Scientist: An arginine stands beside a hydrophobic patch at this site on bacterial elongation factor Tu, the target of a 78-residue minibinder.

The target sequence is: MSSDIININAKLTLYTKENGGRETGIGTGYRPNHVMEYLPNSTDFPTTYIGQIDFEKDRIYPGETENVKIMFLRHQNIEELLKKGRIWWIHEGTRKIGEAEVLEILSE

The starting binder is: MERLTKEQMKEISKQDPDLAKRFEELSDLAIIRFDVKRDKNGKIVEIATFVGAKTEDDQDAGGDFAFDFFMLIISLIN

Folding the sequences together gives this model.
């Protein structure tokens, strides 16, 4: 059932290791935590979303910016947050390792 | 939203033996959290996840599990 997913094109930027990012590159099919908002007056970690990142390149390395396709699962109530130009953050657990920007919402 | 307990997650994972095995293997390597929202009939209508490795070197280990477990929950509520 295809209505369970939302596809977008996005601009993904991975931070360098020096700036807190990964040591190694990512491969297509990468499934990090997606953080849309932080809770500025709370020590609790924010809600995260699951989305798979796909791209044609062999790997994307820390410090690089690439256009990617991202598939999000709908049962996360994320549709309202995905609009052209929206910026969000890429985490592995509590570590912020990159950021992304919505370029286009894709039809299914 | 209500956080699923480890006992609840283990019970859900019994529907897929391979996933249950992966949950047990990951329990020592990763922090795994699933928060759910239920409607008035008790049906899950919203799922939020967090999976983070317990060390920096294991940061990729839990993402595939989180995705597959999420899909299992979806299959059980539909």
């Amino acid at each position: 059932m295809s209505s369970d997913i939302i596809n977008i094109n996005a601009k993904l930027t991975l931070y360098t290791k020096e700036n807190g990012g990964r040591e190694t590159g990512i491969g297509t099919g990468y499934r990090p935590n997606h953080v849309m908002e932080y809770l500025p007056n709370s020590t609790d970690f924010p809600t995260t979303y699951i989305g798979q990142i796909d791209f044609e390149k062999d790997r994307i390395y820390p410090g690089e910016t690439e256009n990617v396709k991202i598939m999000f699962l709908r049962h996360q109530n994320i549709e309202e947050l995905l609009k052209k130009g929206r910026i969000w953050w890429i985490h592995e657990g509590t570590r912020k390792i990159g950021e992304a920007e919505v370029l286009e919402i894709l039809s299914e | 939203m209500e956080r699923l307990t480890k006992e609840q997650m283990k019970e859900i994972s019994k529907q897929d033996p391979d996933l249950a095995k992966r949950f047990e293997e990951l329990s020592d390597l990763a922090i795994i959290r699933f928060d759910v929202k239920r409607d008035k009939n008790g049906k899950i209508v919203e799922i939020a996840t967090f999976v983070g490795a317990k060390t920096e070197d294991d940061q990729d280990a839990g993402g595939d599990f989180a995705f597959d477990f999420f899909m299992l929950i979806i299959s059980l509520i539909n």

How do they meet?

Colleague: That arginine, target R31, forms salt bridges with D64 and D68 on the binder's third helix. Along that helix, F67, F70 and M71 cover the patch around target L73, while the binder's second strand makes backbone hydrogen bonds to the target. All structures and outcomes here are computed predictions, judged at the interface, rather than measurements.

Scientist: With that design as the baseline, what does the swap F70D in the third helix do?

Colleague: It is predicted to diminish binding. Binder F70 rests against target L73, H75 and Q76, and the aspartate variant cannot be placed reliably. A short, charged side chain is probably a poor cover for the leucine.

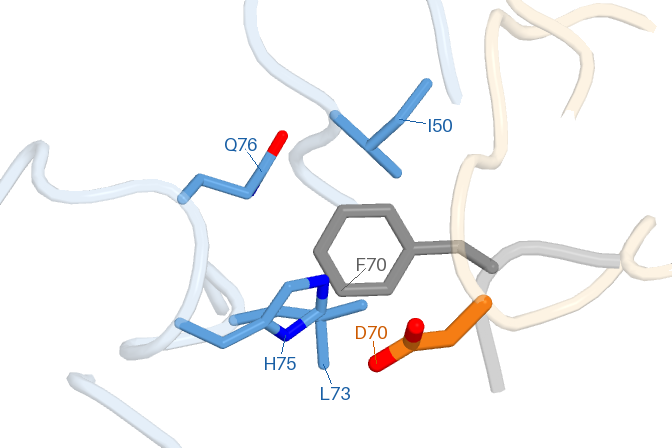
F70D near target I50, L73, H75 and Q76, with the old side chain gray, the new one orange and target residues blue. Throughout, dashed lines are the polar contacts of just the one model drawn; the text follows the consensus of the predictions, so the two can differ.

Scientist: What about Q59D, earlier in that helix?

Colleague: That variant is expected to be a weaker binder. Binder Q59 only grazes target E92 and R95. With aspartate the binding geometry is uncertain, though repulsion from target E92 is a plausible cause.

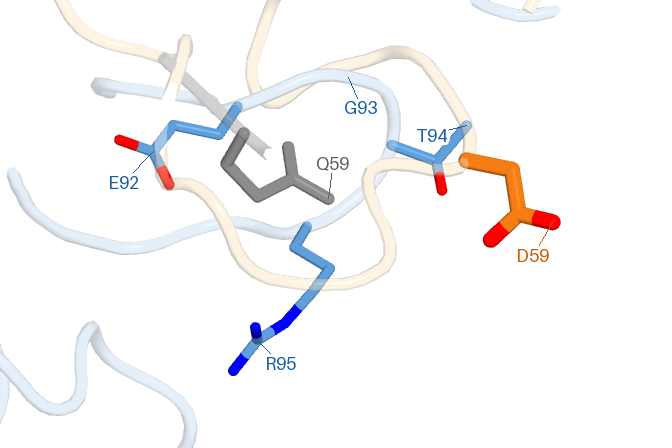
Q59D overlaid on the baseline pose, with target E92, G93, T94 and R95.

Scientist: And the opposite charge, Q59K?

Colleague: Predicted binding is essentially unchanged, so the baseline stays. The lysine finds no lasting partner, while binder A48 settles against target T47. A positive charge near an acid does not guarantee a salt bridge.

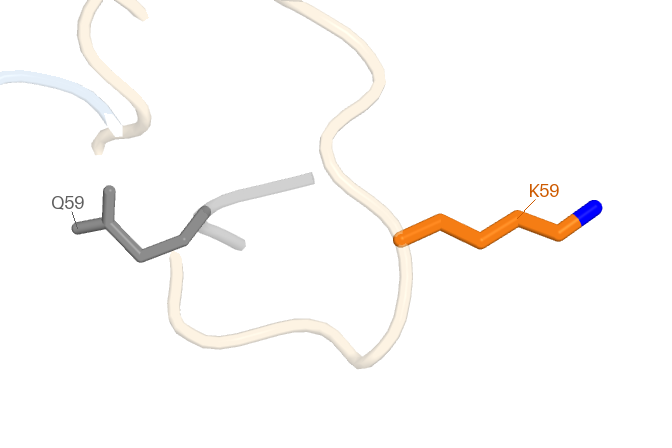
Q59K with the old binder overlaid on the new pose and no target residue near enough to draw.

Scientist: How does D64W, in the same helix, fare?

Colleague: It is predicted to destabilize the complex. A bulky ring replaces the aspartate that pairs with target R31, and no dependable arrangement emerges. This variant alone cannot separate lost charge from added size.

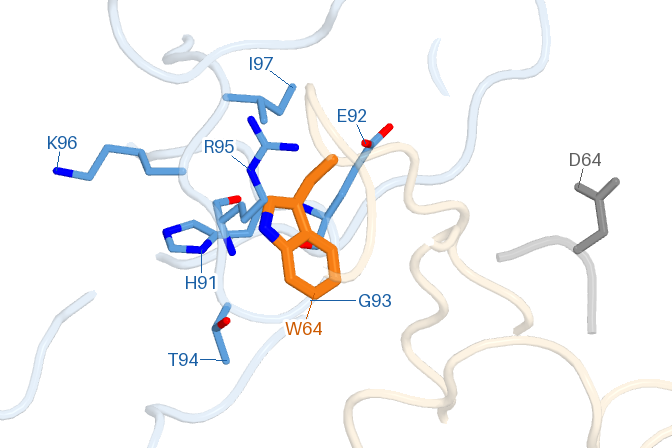
D64W overlaid on the baseline pose, with target H91 through I97.

Scientist: What happens with E56Q+D60V+F67D, all on that helix?

Colleague: The combination is predicted to diminish binding. In the baseline, binder E56 lies against target R95, binder D60 pairs with target R22, and binder F67 sits among target R31, I50, M71 and L73. The new contacts are uncertain. Putting an acid in that largely hydrophobic spot looks costly, but no single swap can be blamed.

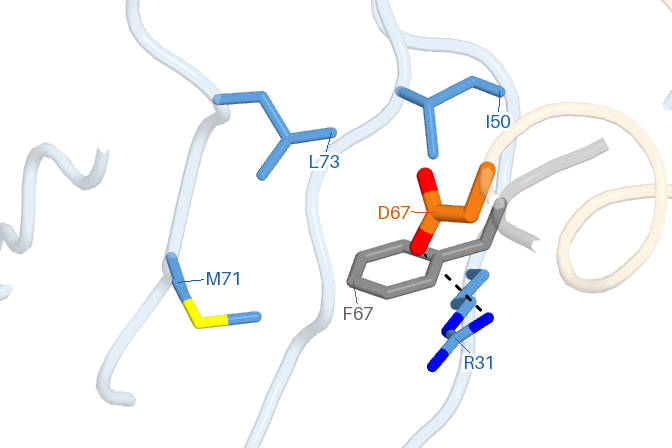
F67D with target R31, I50, M71 and L73.

Scientist: And E46V+D64H+I74F, spanning strand and helix?

Colleague: It is expected to be a weaker binder. The original residues meet target N77, R31 and H75, respectively. The variant has no trustworthy placement, so the contacts cannot show which replacement is responsible.

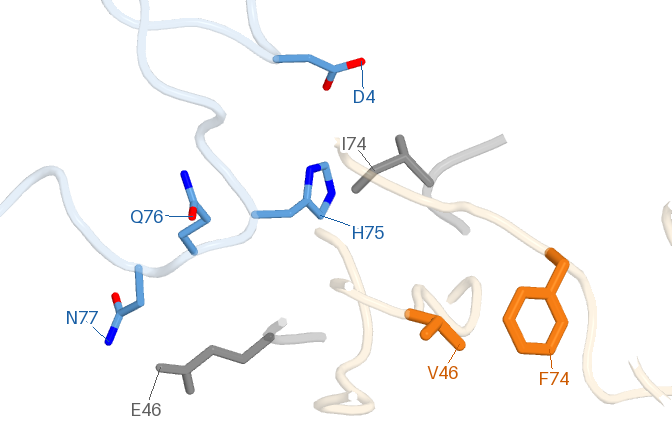
I74F and E46V overlaid on the baseline pose, with target D4, H75, Q76 and N77.

Scientist: What about A48S+Q59N+I74L, also spanning strand and helix?

Colleague: It is predicted to boost binding greatly, and becomes the baseline. Binder S48, like the alanine, only brushes target T47 and T48. Binder N59 now rests on target E92, and binder L74 reaches target D4 while keeping H75. Elsewhere, binder T49 leaves target I50, but binder E56 gains packing and a salt bridge with target R22, plus a hydrogen bond to the target's E23 backbone. These modest changes in shape may seat the helix better, though the credit belongs to the set.

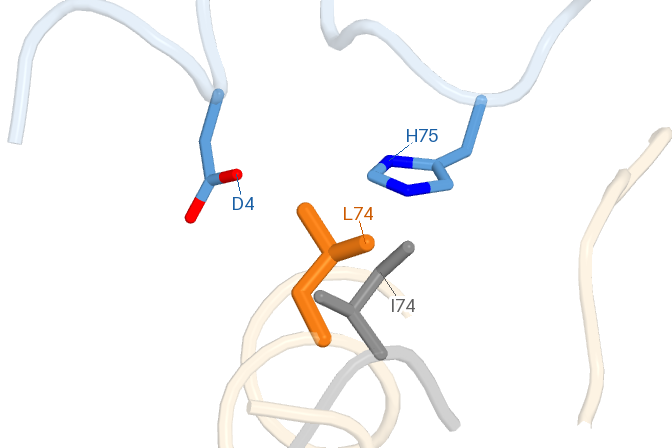
I74L with target D4 and H75.

Scientist: What does K54G do, in the loop between that strand and helix?

Colleague: It is predicted to destabilize the complex severely. Neither lysine nor glycine holds a contact with the target, yet binder E56 loses its new interactions with target R22 and E23. Glycine allows more backbone freedom, so it may loosen the loop that positions the glutamate.

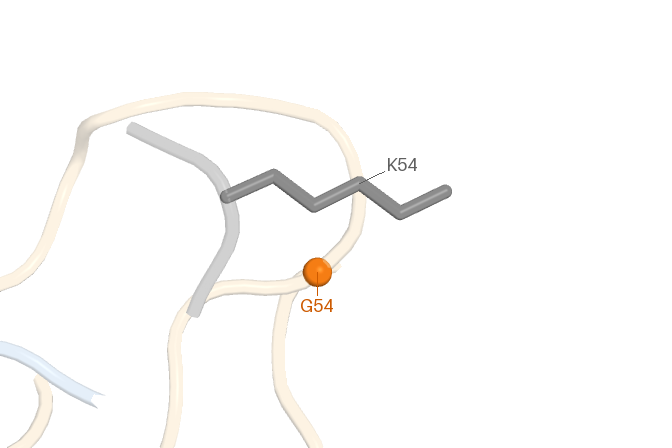
K54G with the old binder overlaid on the new pose and no target residue near enough to draw.

Scientist: And D64L+F67W+F70W, along the third helix?

Colleague: That is expected to be a much weaker binder. It removes an acid paired with target R31 and enlarges both rings lying on target I50 and L73. Where the variant sits is unclear. Tryptophans may overfill the patch, but their effect is entangled with the leucine's.

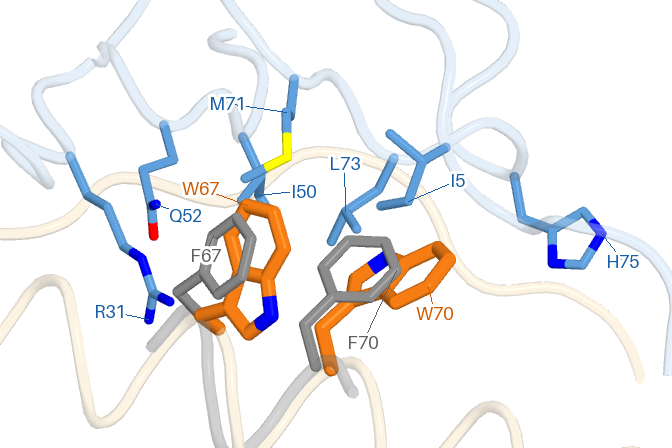
F67W and F70W with target I5, R31, I50, Q52, M71, L73 and H75.

Scientist: How about T49K+D60Q+D64S?

Colleague: It is predicted to diminish binding sharply. In the baseline, the backbone of binder T49 hydrogen-bonds to target T48, and the aspartates pair with target R22 and R31. The variant finds no convincing position. Removing acids while adding lysine may suit this arginine-bearing surface poorly.

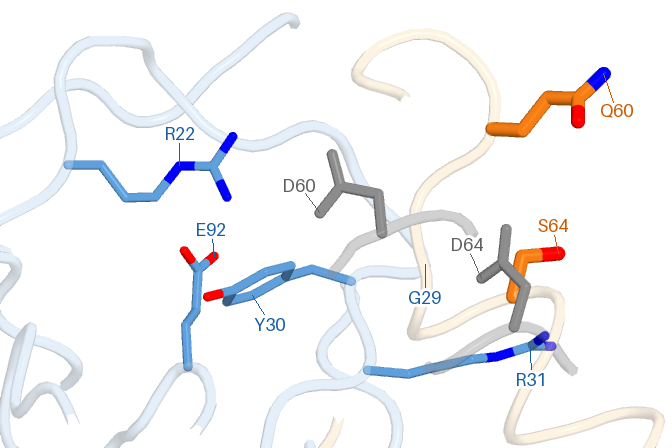
D60Q and D64S overlaid on the baseline pose, with target R22, G29, Y30, R31 and E92.

Scientist: What comes of E46Q+T49M+D64Y?

Colleague: It is predicted to destabilize the complex markedly. The replaced residues contact target N77, T48 and R31, respectively, and their successors cannot be located with confidence. Tyrosine at binder position 64 recalls the bulky tryptophan there, although the strand swaps could also contribute.

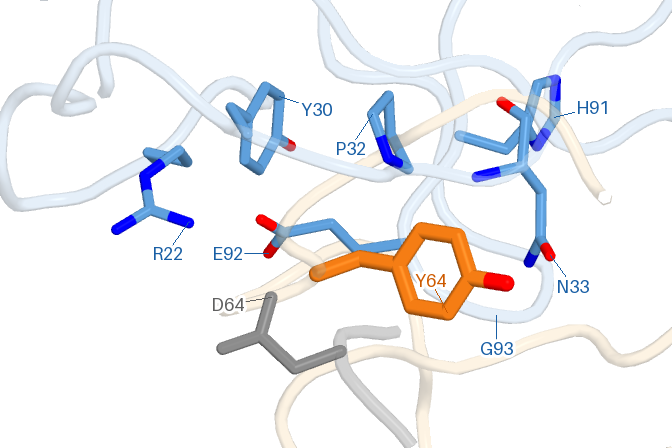
D64Y overlaid on the baseline pose, with target R22, Y30, P32, N33, H91, E92 and G93.

Scientist: And S13M, in the first helix?

Colleague: It is expected to be a much stronger binder, and is carried forward as the baseline. Neither serine nor methionine makes a lasting target contact, though binder F50 gains packing against target T94. Methionine might adjust the binder's own fold and so shift the strand, but the contacts do not explain such a large effect.

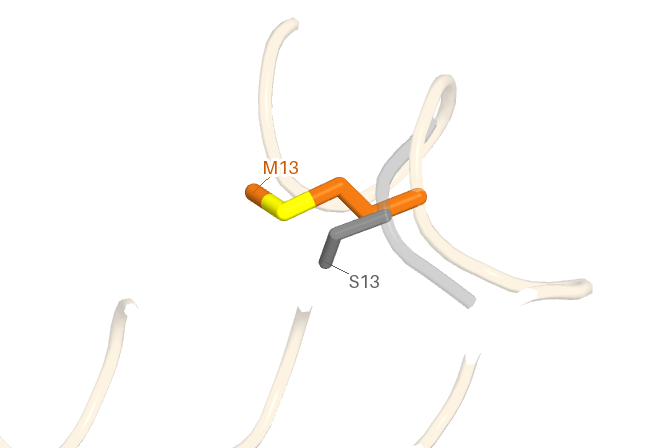
S13M, with no target residue near enough to draw.

Scientist: What does E46S+V51N+F70Q do?

Colleague: It is predicted to diminish binding greatly. Binder position 46 trades packing on target Q76 and N77 for a hydrogen bond to N77, while binder position 51 keeps its backbone bonds to target N33 and G93. Binder Q70 hydrogen-bonds to target H75 and Q76 and still touches L73, but lacks the ring's contact with target I50. The strand gains contacts, yet binder D60 loses its salt bridge to target R22, and binder F67 leaves target Q52. Added hydrogen bonds apparently do not repay those losses, perhaps because polar groups must give up water to form them.

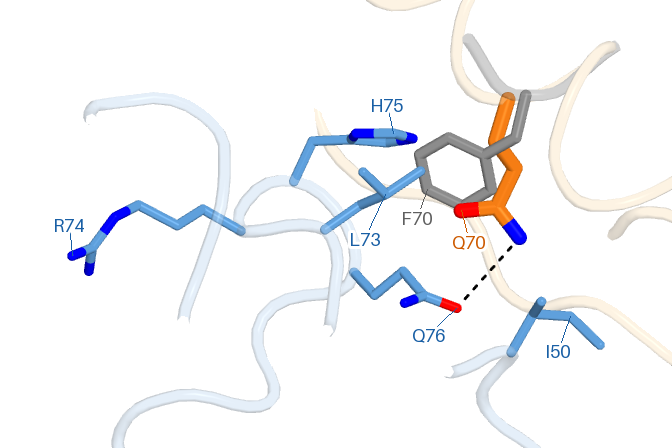
F70Q with target I50, L73, R74, H75 and Q76.

Scientist: And F67Q+F70N+N78H, which reaches the binder's tail?

Colleague: That variant is expected to be a far weaker binder. Both rings over target I50 and L73 become small amides, and histidine replaces the asparagine that hydrogen-bonds to target D4. No reliable pose results, so lost hydrophobic cover is only a likely explanation.

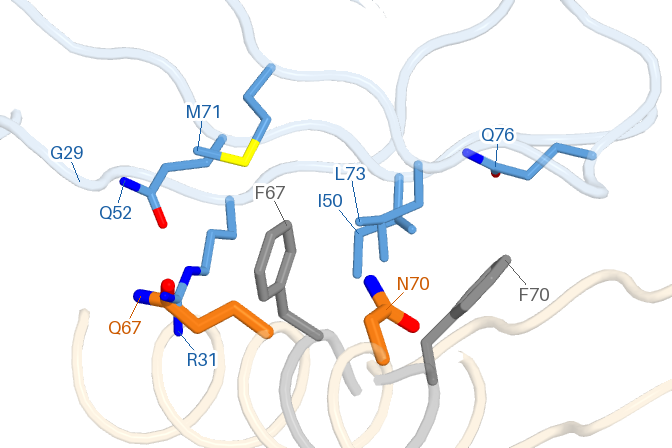
F67Q and F70N overlaid on the baseline pose, with target G29, R31, I50, Q52, M71, L73 and Q76.

Scientist: What about G52Y, in the second strand?

Colleague: It is predicted to destabilize the complex. The glycine only skims target G93, whereas tyrosine presses against it, so the added contact does not explain the result. Perhaps this close approach leaves too little room for a ring, or the binder's backbone favors glycine.

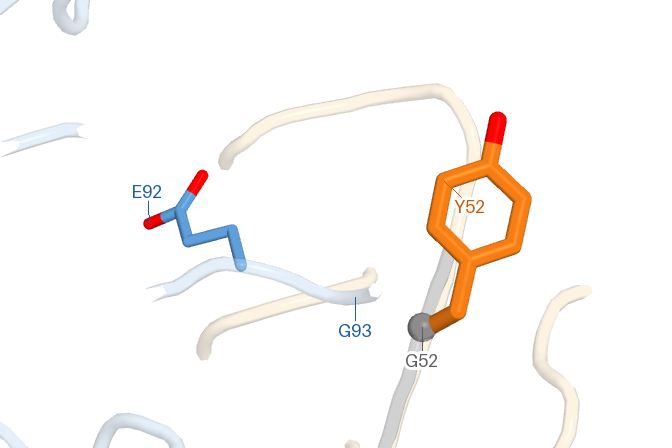
G52Y with target E92 and G93.

Scientist: How does D64M+D68E+F70R fare?

Colleague: It is predicted to diminish binding substantially. The salt bridges to target R31 disappear: binder M64 offers it a backbone hydrogen bond, and binder E68 scarcely reaches it despite keeping the charge. Binder R70 still lies against target I50, L73 and Q76, adding a hydrogen bond to Q76, and binder S48 gains contacts with target T47 and T48. Lost charge pairing and a new charge on the hydrophobic patch could each outweigh those gains.

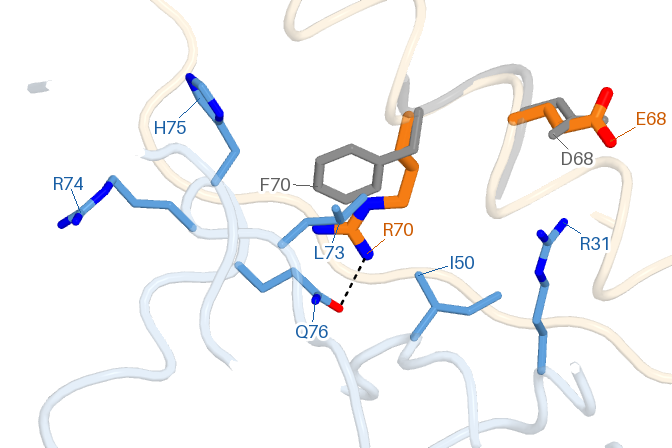
F70R and D68E with target R31, I50, L73, R74, H75 and Q76.

Scientist: And D64N alone?

Colleague: Predicted binding stays about level, and the baseline keeps its aspartate. Asparagine gives up the salt bridge and only brushes target G29 and R31. That bridge therefore seems dispensable, perhaps because binder D68 still pairs with the arginine. It also suggests that D64W suffers more from bulk or hydrophobicity than from lost charge.

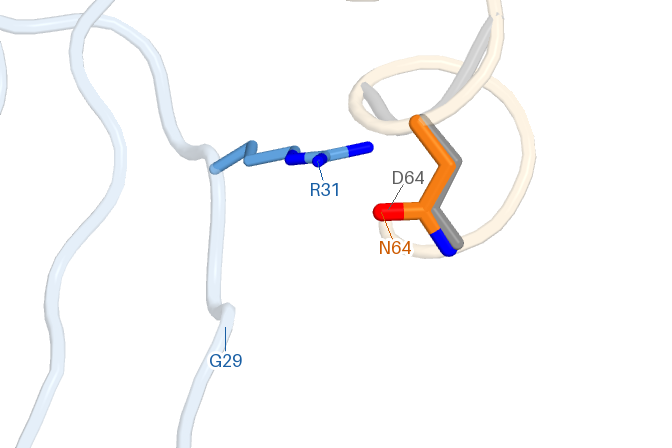
D64N with target G29 and R31.

Scientist: What happens with V45Q+N59K+F70D?

Colleague: It is predicted to destabilize the complex greatly. Binder position 45 remains peripheral, grazing target H75 and now N77. Binder K59 loses the contact with target E92, and binder D70 leaves target I50 and hardly meets L73 or Q76. The strand gains contacts with target T48 and I50 but loses its backbone bond to target H75. Binder F67 also leaves target Q52, and binder D68 loses its bridge to target R31. The result agrees with F70D alone, though the other swaps may contribute.

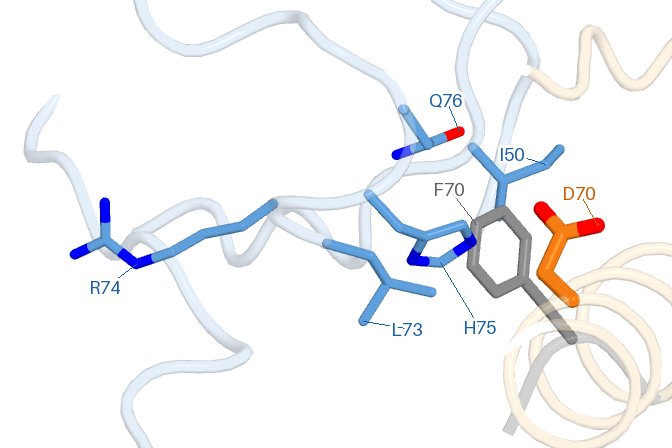
F70D with target I50, L73, R74, H75 and Q76.

Scientist: Which design comes out best overall?

Colleague: The one carrying S13M+A48S+Q59N+I74L. It is expected to be a much stronger binder than the start, and its interface is confidently predicted.

Its sequence is: MERLTKEQMKEIMKQDPDLAKRFEELSDLAIIRFDVKRDKNGKIVEISTFVGAKTEDDNDAGGDFAFDFFMLILSLIN

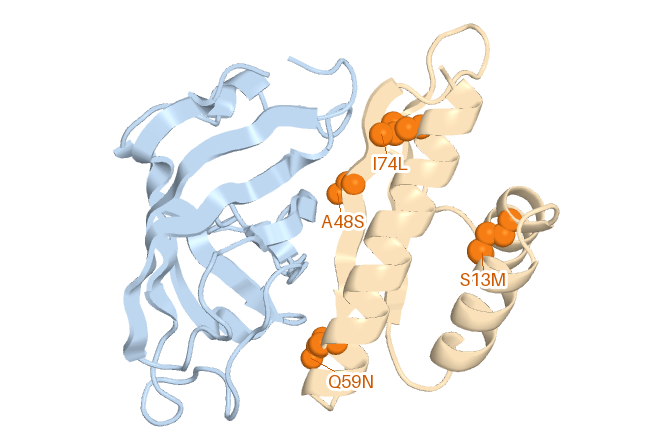
The final complex, with the target pale blue, the binder pale orange and side chains that differ from the start as orange spheres.

Scientist: So what does this target want from a binder?

Colleague: The predictions favor a strand held by backbone hydrogen bonds, from binder I47 to target H75, binder T49 to target T48, and binder V51 to target N33 and G93. Binder F50 adds a ring against target F45, G93 and T94. Alongside, they favor a hydrophobic helix face, with binder F67 and F70 over target I50 and L73, and binder M71 on that same leucine.

Acids suit the target's arginines: binder E56 and D60 for target R22, and binder D68 and D64 for target R31, although asparagine serves about as well at 64. Binder S48, N59 and L74 are favored as a group, and binder M13 and K54 appear to help without steady target contact.

The predictions argue against aspartate at binder positions 59 and 70, large rings at 52 and 64, and glycine at 54. Every variant replacing binder F67 or F70 is also predicted to bind more weakly, though mostly alongside other swaps, so the favored course is to keep those phenylalanines even when a polar replacement offers new hydrogen bonds.